The target is a TonB C-terminal domain-containing protein from Brevundimonas.

Target sequence: QRPTQNRGRPAPGQQGAGSAPRATGPQLAALGAQVTPNWNLNCDMPGMDDLVIRVTVRLSADGQIIGTPRLQDTRNDPTWRAASEAMLRALRATSPFTVPDGFQAQEVPFRFETKRQCGNR

Starting nanobody binder, numbered sequentially rather than by an antibody scheme: QVQLQESGGGLEQAGDSLRLSCAASGLTFRFGVMGWFRQAPGKEREFVAYITLDDGETYYTNSVKGRFTISRDNAKNTVYLQMNSLKPEDTAVYYCARWDFVIERPREEDVDYWGQGTQVTVSS

Co-folded model of the target and the binder:
Amino acid sequence: QRPTQNRGRPAPGQQGAGSAPRATGPQLAALGAQVTPNWNLNCDMPGMDDLVIRVTVRLSADGQIIGTPRLQDTRNDPTWRAASEAMLRALRATSPFTVPDGFQAQEVPFRFETKRQCGNR
Amino acid sequence: QVQLQESGGGLEQAGDSLRLSCAASGLTFRFGVMGWFRQAPGKEREFVAYITLDDGETYYTNSVKGRFTISRDNAKNTVYLQMNSLKPEDTAVYYCARWDFVIERPREEDVDYWGQGTQVTVSS
Repeated sequence: QRPTQNRGRPAPGQQGAGSAPRATGPQLAALGAQVTPNWNLNCDMPGMDDLVIRVTVRLSADGQIIGTPRLQDTRNDPTWRAASEAMLRALRATSPFTVPDGFQAQEVPFRFETKRQCGNR
Repeated sequence: QVQLQESGGGLEQAGDSLRLSCAASGLTFRFGVMGWFRQAPGKEREFVAYITLDDGETYYTNSVKGRFTISRDNAKNTVYLQMNSLKPEDTAVYYCARWDFVIERPREEDVDYWGQGTQVTVSS
């Protein structure tokens, strides 16, 4: 029996919400790859090559961002704030995402590494 | 430049109600999070409530849940805190706050912009 995702509350109890197709590892990577071209970092800031930003974004079935992204962790230093502010701008600039056929509205957990971003510049 | 201005504080009796307002300027009132913190005498500033500006998602600290309601009026760039069933432990300076991401337990250091504060005093 397949639970239907409702606004504001995910279905409880099942790993991977068993009935609704969640984005696969490759699909998550493809969604994240749409963000990083818009993620503009000052890689010369102290520690900018050593941050990991974990952000959860709710996407609609057509790839629009719904609501406000959620940070898993926060830090109180200027380099973290610069990277996370840049991430918010990148997410907004990417919306709407290109999503796979049959994509359903879901929370998408992204992991972005400044090390990779600063290595690609 | 973001500026936040609180109003509506005052002296109330336990059980009464009070509504705080926070007018914002210098920001795009379409994105991000606004909320309230409070600081009682001799204590650290603590989180009270937030609302997301684009879709109105709300969260409350446990001690105010069911008594306080946060709301927004995007046309006026204003956030409100309706404070019902006031208790003496609600006595504090209340600060309007603004930041960018949903954070489950926001801390003072997570806030990007602060108002100047408005005093709420609740006598028993």

All structures and outcomes here are computed predictions, and experiments might show something different.

What happens when the binder's Asp55 changes to Glu and its Phe101 to His?

Prediction: The design comes out far behind the starting nanobody, which remains the current lead. In the lead, Asp55 in the CDR2 loop rests against target Gly67, while Phe101 in CDR3 sits among the target's Val55, Pro69, Leu71, Ser84 and Leu88. The smaller, more polar histidine probably suits that largely hydrophobic patch poorly, but the new design cannot be placed reliably on the target.

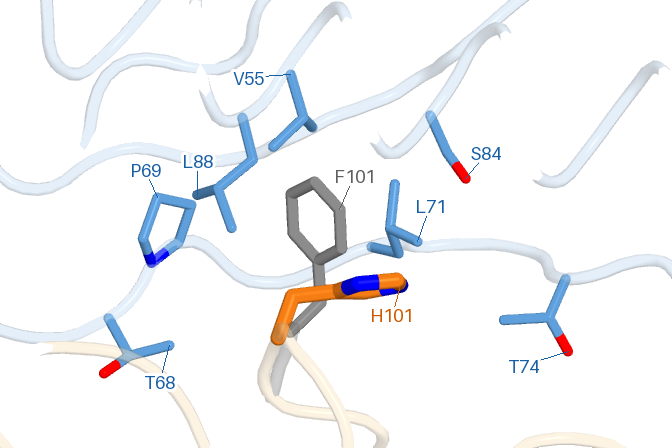
Phe101 to His, overlaid on the lead's pose, with the old side chain gray, the new one orange, and target Val55, Thr68, Pro69, Leu71, Thr74, Ser84 and Leu88 blue. In every panel, a dashed line is a polar contact in that particular model; the discussion ignores those that don't recur across predictions.

How does the binder fare with Asp100 to Glu and Val102 to Ala, both in CDR3?

Prediction: It comes out behind. Asp100 touches target Leu88 but lies near the negative charge of target Glu85. Val102 packs against the target's Thr68 and Arg70 and forms backbone hydrogen bonds with its Pro69 and Leu71. The new contacts are uncertain, though glutamate would keep the charge conflict and alanine would offer less packing surface.

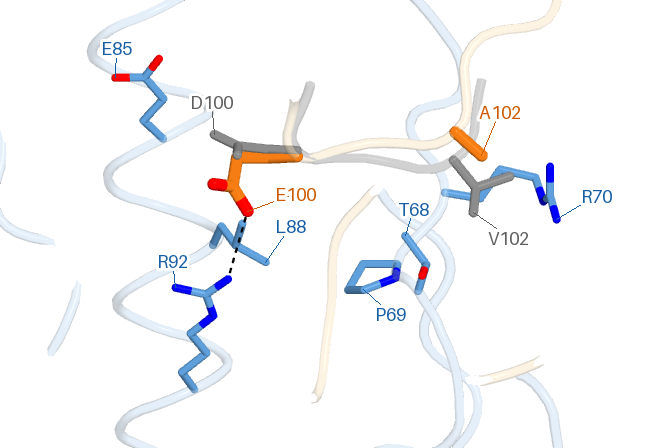
Val102 to Ala and Asp100 to Glu, with target Thr68, Pro69, Arg70, Glu85 and Leu88.

What about Val102 to Tyr with Asp110 to Gln?

Prediction: This design falls behind the current lead, with no dependable pose. Tyrosine may be too bulky for valine's place beside target Thr68 and Arg70. Glutamine could also disturb the hydrogen bond and packing that Asp110, in CDR3, makes with target Thr74.

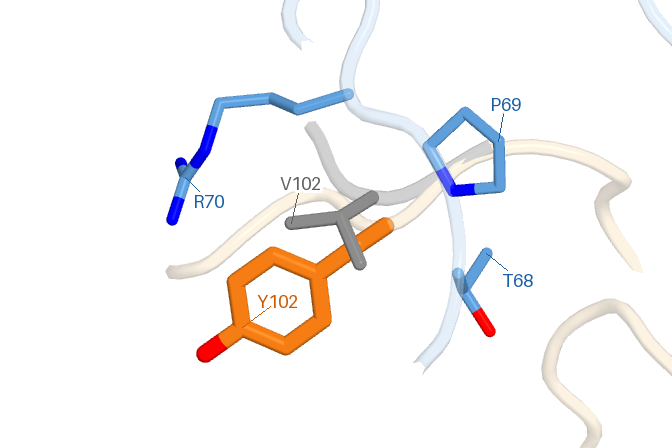
Val102 to Tyr beside target Thr68, Pro69 and Arg70.

Where do Phe31 to Thr and Asp100 to Asn leave the binder?

Prediction: It comes out ahead, and both substitutions carry forward into the new current lead. Phe31, in CDR1, only lies against target Arg92, whereas threonine keeps that contact and adds a hydrogen bond. Asn100 still touches target Leu88, but its neutral amide removes the like charge near target Glu85 with little change in shape. Either could help, and their contributions cannot be separated.

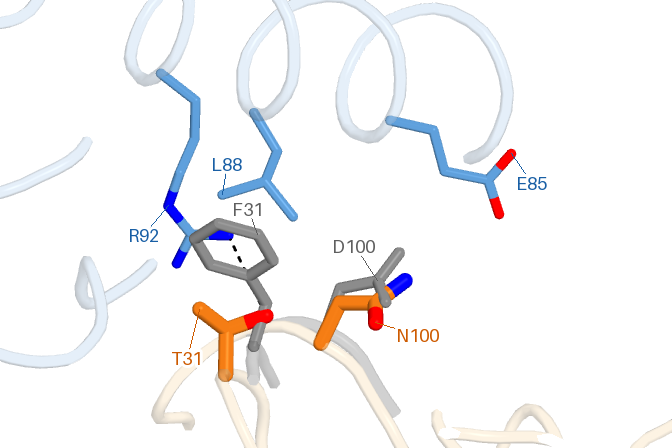
Asp100 to Asn and Phe31 to Thr, with target Glu85, Leu88 and Arg92.

What follows from Phe101 to Met together with Asp112 to Asn?

Prediction: The design lands far behind, and its position on the target is unresolved. Methionine is hydrophobic but lacks the flat, rigid ring that fits against target Pro69 and Leu71. In CDR3, neutralizing Asp112 would ease repulsion from target Glu85, but it would also give up a salt bridge with target Arg81.

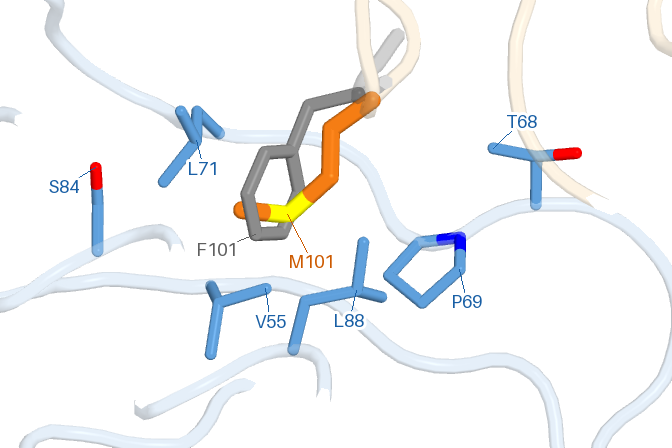
Phe101 to Met among target Val55, Pro69, Leu71, Ser84 and Leu88.

And if Phe101 to Met is paired with Glu57 to Leu?

Prediction: This pairing also comes out far behind. In the current lead, Glu57 of CDR2 forms a salt bridge with target Arg58, which leucine cannot make. No trustworthy pose emerges, but the recurrence of methionine casts suspicion on the loss of the binder's Phe101 ring.

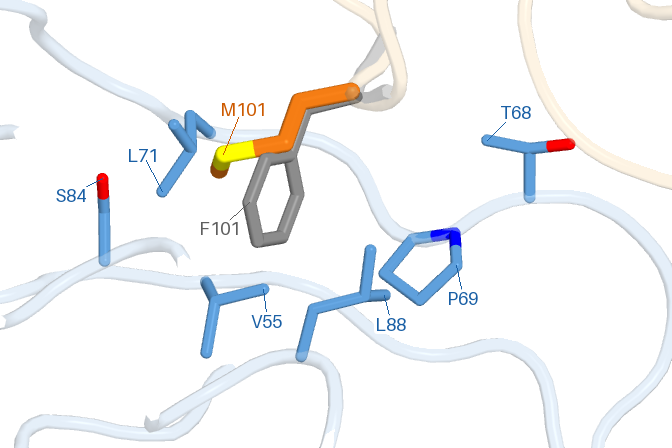
Phe101 to Met, overlaid on the lead's pose, near target Val55, Pro69, Leu71 and Leu88.

How do Thr31 to Phe and Val102 to Leu affect the binder?

Prediction: They put it far behind. Phe31 touches target Leu88 and Arg92 but loses threonine's hydrogen bond. Leu102 still meets target Thr68 and Arg70 and keeps the backbone bond to Pro69, yet the one to Leu71 disappears. Farther along CDR3, Arg107 loses its hydrogen bond to target Thr74, and Glu109 its contact with target Asn76, suggesting that the loop sits less well.

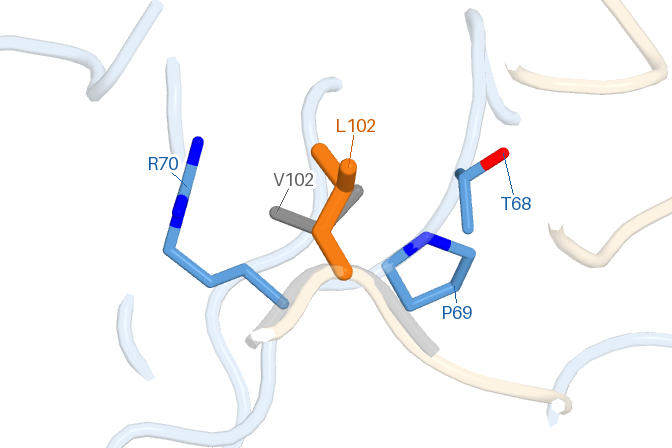
Val102 to Leu with target Thr68, Pro69 and Arg70.

Suppose the binder takes Val33 to Tyr and Arg107 to Tyr: what then?

Prediction: It trails the current lead by a wide margin and has no well-defined placement. Val33, in CDR1, only grazes target Thr68, while Arg107 hydrogen-bonds to target Thr74, including its backbone. An aromatic ring might crowd the first site or fail to reproduce arginine's bonds at the second.

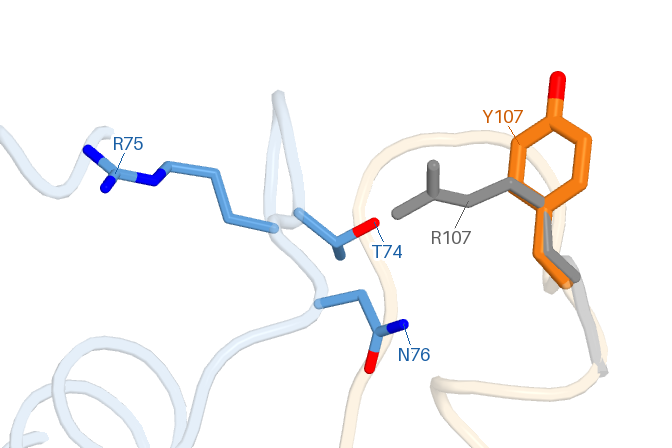
Arg107 to Tyr, overlaid on the lead's pose, beside target Thr74, Arg75 and Asn76.

What is the effect of Gly32 to Tyr with Ile103 to Ala?

Prediction: The design comes out far behind. Gly32, in CDR1, makes only faint contact with target Thr68, and Ile103, in CDR3, leans on target Thr74. Tyrosine may not fit where there was no side chain, and alanine would remove packing surface, but the modelled complex is too uncertain to confirm either idea.

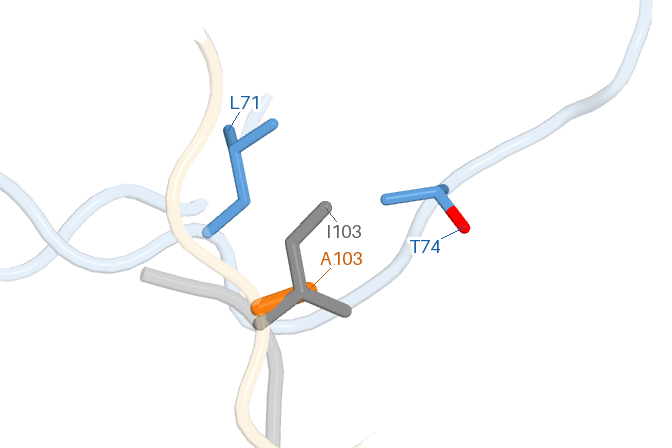
Ile103 to Ala, overlaid on the lead's pose, with target Leu71 and Thr74.

Does the binder gain or lose from Asn100 to Ile and Arg107 to Gln?

Prediction: It drops far behind, without a credible pose. Asn100 touches target Leu88, so a hydrophobic replacement might seem suitable, but the charged target Glu85 is also nearby and may favor a neutral, polar neighbor. Glutamine, shorter than arginine, may also fail to reach target Thr74.

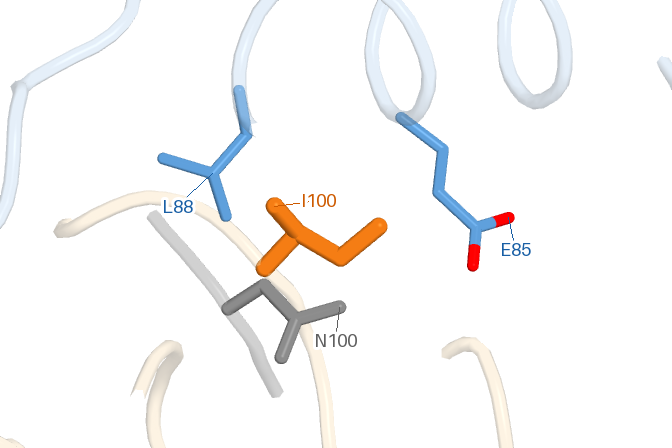
Asn100 to Ile near target Glu85 and Leu88.

How does a design with Thr31 to Phe and Glu104 to Pro compare?

Prediction: It comes out far behind. Phe31 keeps contact with target Arg92 but forfeits the hydrogen bond. In CDR3, Glu104 scarcely reaches target Arg70, whereas Pro104 settles against target Gln72. The binder's Glu57 gains a salt bridge with target Arg70, while its Asp110 stops packing against target Thr74. These mixed changes do not clearly explain so large a setback.

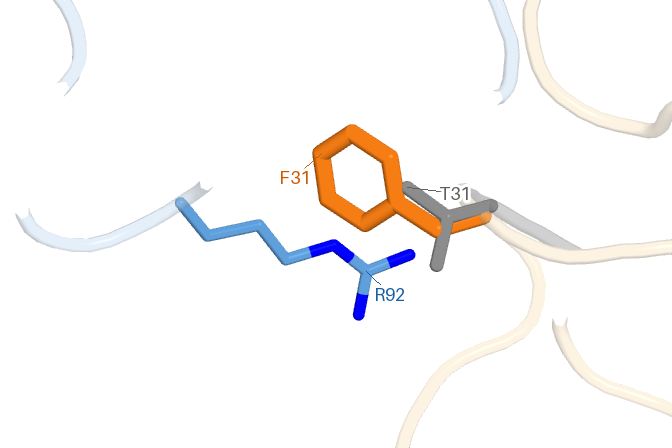
Thr31 to Phe beside target Arg92.

Where does the binder stand with Asn100 to Leu and Phe101 to Gln?

Prediction: It finishes far behind, and its new contacts cannot be established. Glutamine would put a polar amide where the ring meets target Val55, Pro69, Leu71 and Leu88, probably a poor match for those hydrophobic residues. Leucine might preserve Asn100's contact with target Leu88, but offers nothing polar to target Glu85.

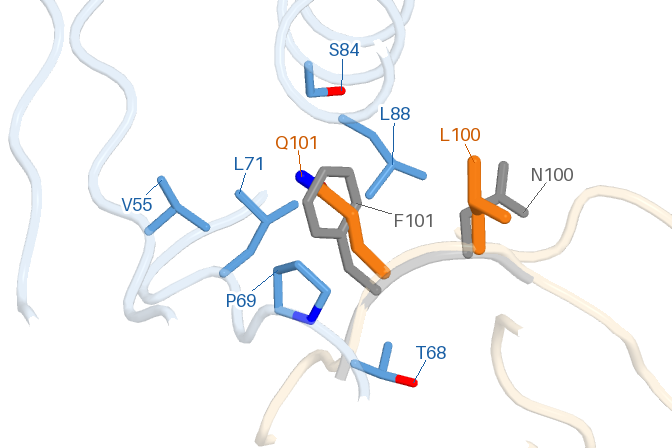
Phe101 to Gln and Asn100 to Leu, overlaid on the lead's pose, with target Val55, Pro69, Leu71, Ser84 and Leu88.

What happens with Asp54 to Leu and Glu109 to Tyr?

Prediction: The design comes out far ahead and becomes the current lead, carrying both substitutions forward. Glu109 touches target Asn76 and has a backbone hydrogen bond with target Arg81. Tyrosine keeps both and spreads its packing onto target Thr74 and Arg75. In CDR2, Leu54 stays against target Gly67 but gives up aspartate's hydrogen bond to target Thr68, and the binder's Arg107 loses a hydrogen bond to target Thr74. The broader aromatic contact plausibly outweighs those losses, although neither substitution is tested alone.

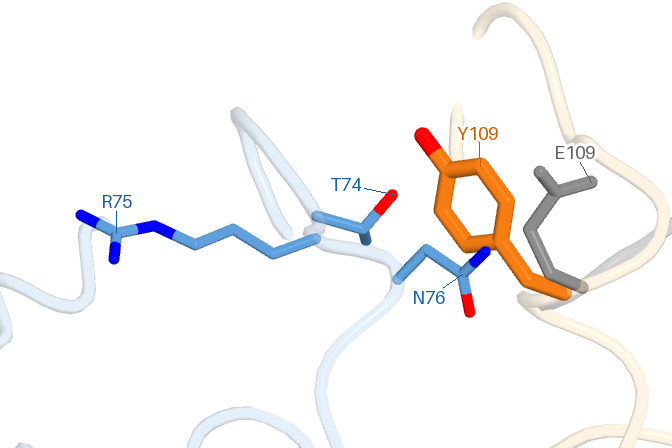
Glu109 to Tyr beside target Thr74, Arg75 and Asn76.

What do Gly32 to Ser and Asn100 to Trp do to the binder?

Prediction: They leave it far behind the current lead. Glycine's faint contact with target Thr68 gives way to a serine with no consistent partner, while tryptophan rests on target Leu88 as asparagine does. These contacts do not account for the size of the drop, though the added bulk might strain the loops.

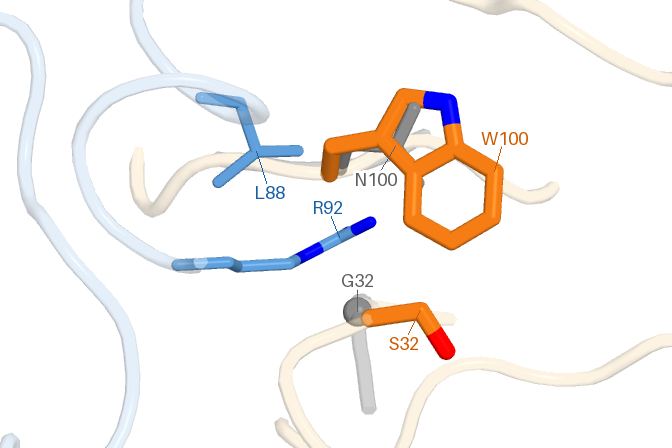
Asn100 to Trp and Gly32 to Ser, with target Leu88 and Arg92.

How about Val102 to Thr alongside Asp112 to Gln?

Prediction: This design comes out far behind, with its placement in doubt. Threonine resembles valine in shape but would bring a hydroxyl into the packing against target Thr68 and Arg70. Glutamine would lose Asp112's salt bridge with target Arg81, which may matter more than relief from target Glu85.

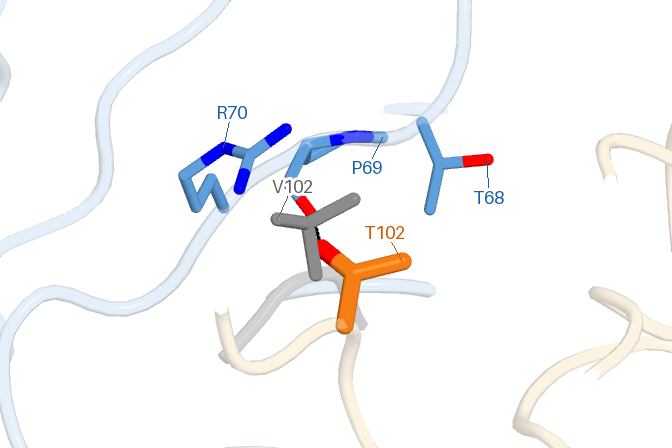
Val102 to Thr with target Thr68, Pro69 and Arg70.

What if the binder combines Thr31 to Phe with Val102 to Ala?

Prediction: It falls far behind. Phe31 replaces the hydrogen bond to target Arg92 with simple packing. Ala102 keeps both backbone bonds and still touches target Arg70, but no longer reaches target Thr68. In CDR2, Asp55 gains contact with target Gly67, and Tyr59 packs against and hydrogen-bonds to target Arg70, apparently without making up the difference.

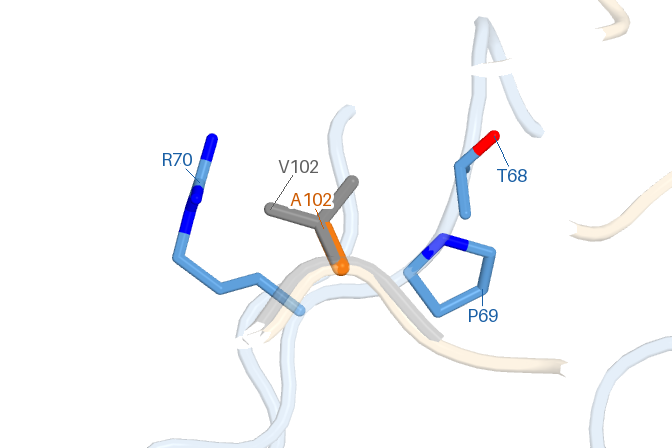
Val102 to Ala beside target Thr68, Pro69 and Arg70.

What comes of Gly32 to Pro with Asp110 to Glu?

Prediction: The design ends up far behind and finds no reliable position on the target. Proline could constrain CDR1 where the flexible glycine brushes target Thr68. Glutamate keeps Asp110's charge, but its extra length may upset the hydrogen bond and packing with target Thr74.

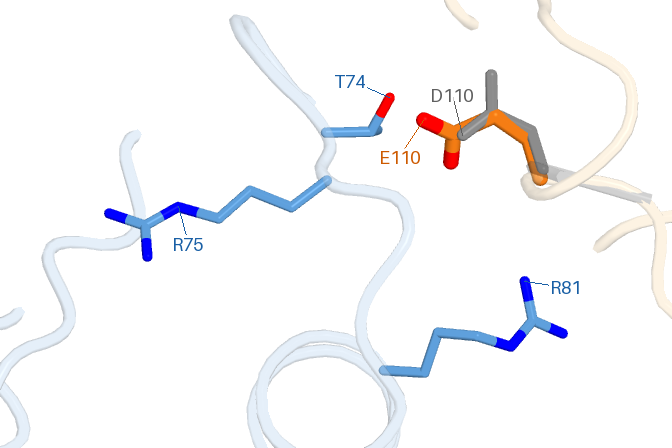
Asp110 to Glu, overlaid on the lead's pose, with target Thr74, Arg75 and Arg81.

How does the binder respond to Tyr109 to Phe and Asp112 to His?

Prediction: It comes out far behind. Phenylalanine keeps the ring that covers target Thr74, Arg75 and Asn76 but drops the hydroxyl, while histidine removes the negative charge that pairs with target Arg81. With both changed and the pose uncertain, the cause remains open.

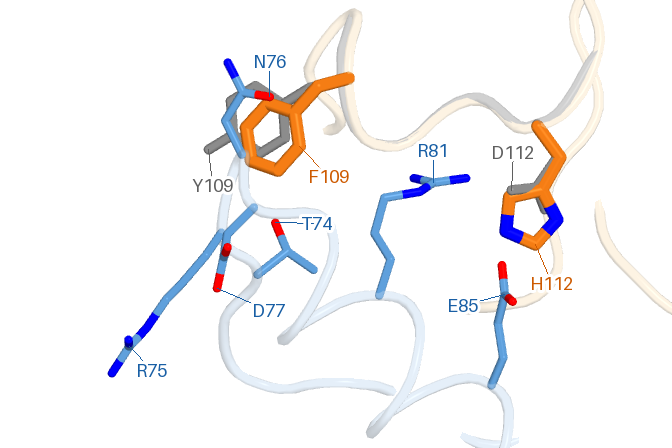
Tyr109 to Phe and Asp112 to His, overlaid on the lead's pose, with target Thr74, Arg75, Asn76, Arg81 and Glu85.

The best design overall carries Phe31 to Thr, Asp54 to Leu, Asp100 to Asn and Glu109 to Tyr. It comes out far ahead of the starting nanobody in the prediction, with a confidently modelled interface.

Final sequence: QVQLQESGGGLEQAGDSLRLSCAASGLTFRTGVMGWFRQAPGKEREFVAYITLLDGETYYTNSVKGRFTISRDNAKNTVYLQMNSLKPEDTAVYYCARWNFVIERPREYDVDYWGQGTQVTVSS

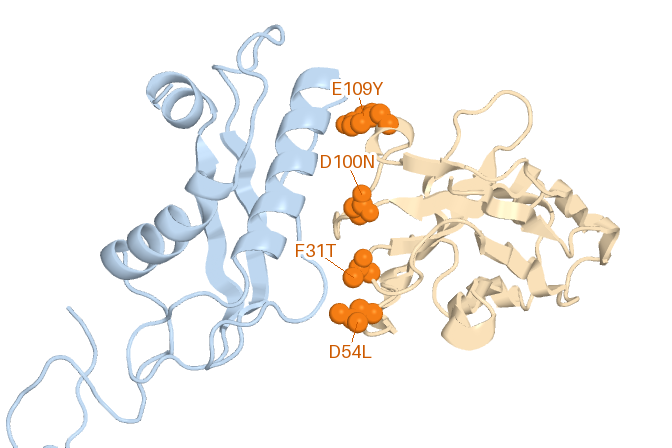
The whole final complex, with the target pale blue, the binder pale orange, and the side chains that differ from the start as orange spheres.

So what does this target want from a binder? The predictions favor an interface carried mainly by CDR3. Phe101 supplies a nonpolar aromatic ring for the patch around target Val55, Pro69, Leu71 and Leu88. Val102 supplies a compact, branched hydrophobic side chain while its backbone pairs with target Pro69 and Leu71. Around target Thr74, the favored set is a hydrophobic Ile103, a broad Tyr109 and a short, hydrogen-bonding Asp110, with an acidic Asp112 facing target Arg81. A small neutral amide suits binder position 100, near target Glu85. Outside CDR3, the best design has Thr31 hydrogen-bonding to target Arg92 and Leu54 resting on target Gly67.

The predictions disfavor designs that replace the binder's Phe101, Val102 or Gly32, remove the charge at 112, lengthen the side chain at 110, restore phenylalanine at 31, or put an acidic or bulky hydrophobic residue at 100. Because the substitutions come in pairs, each of these single-position preferences remains an inference.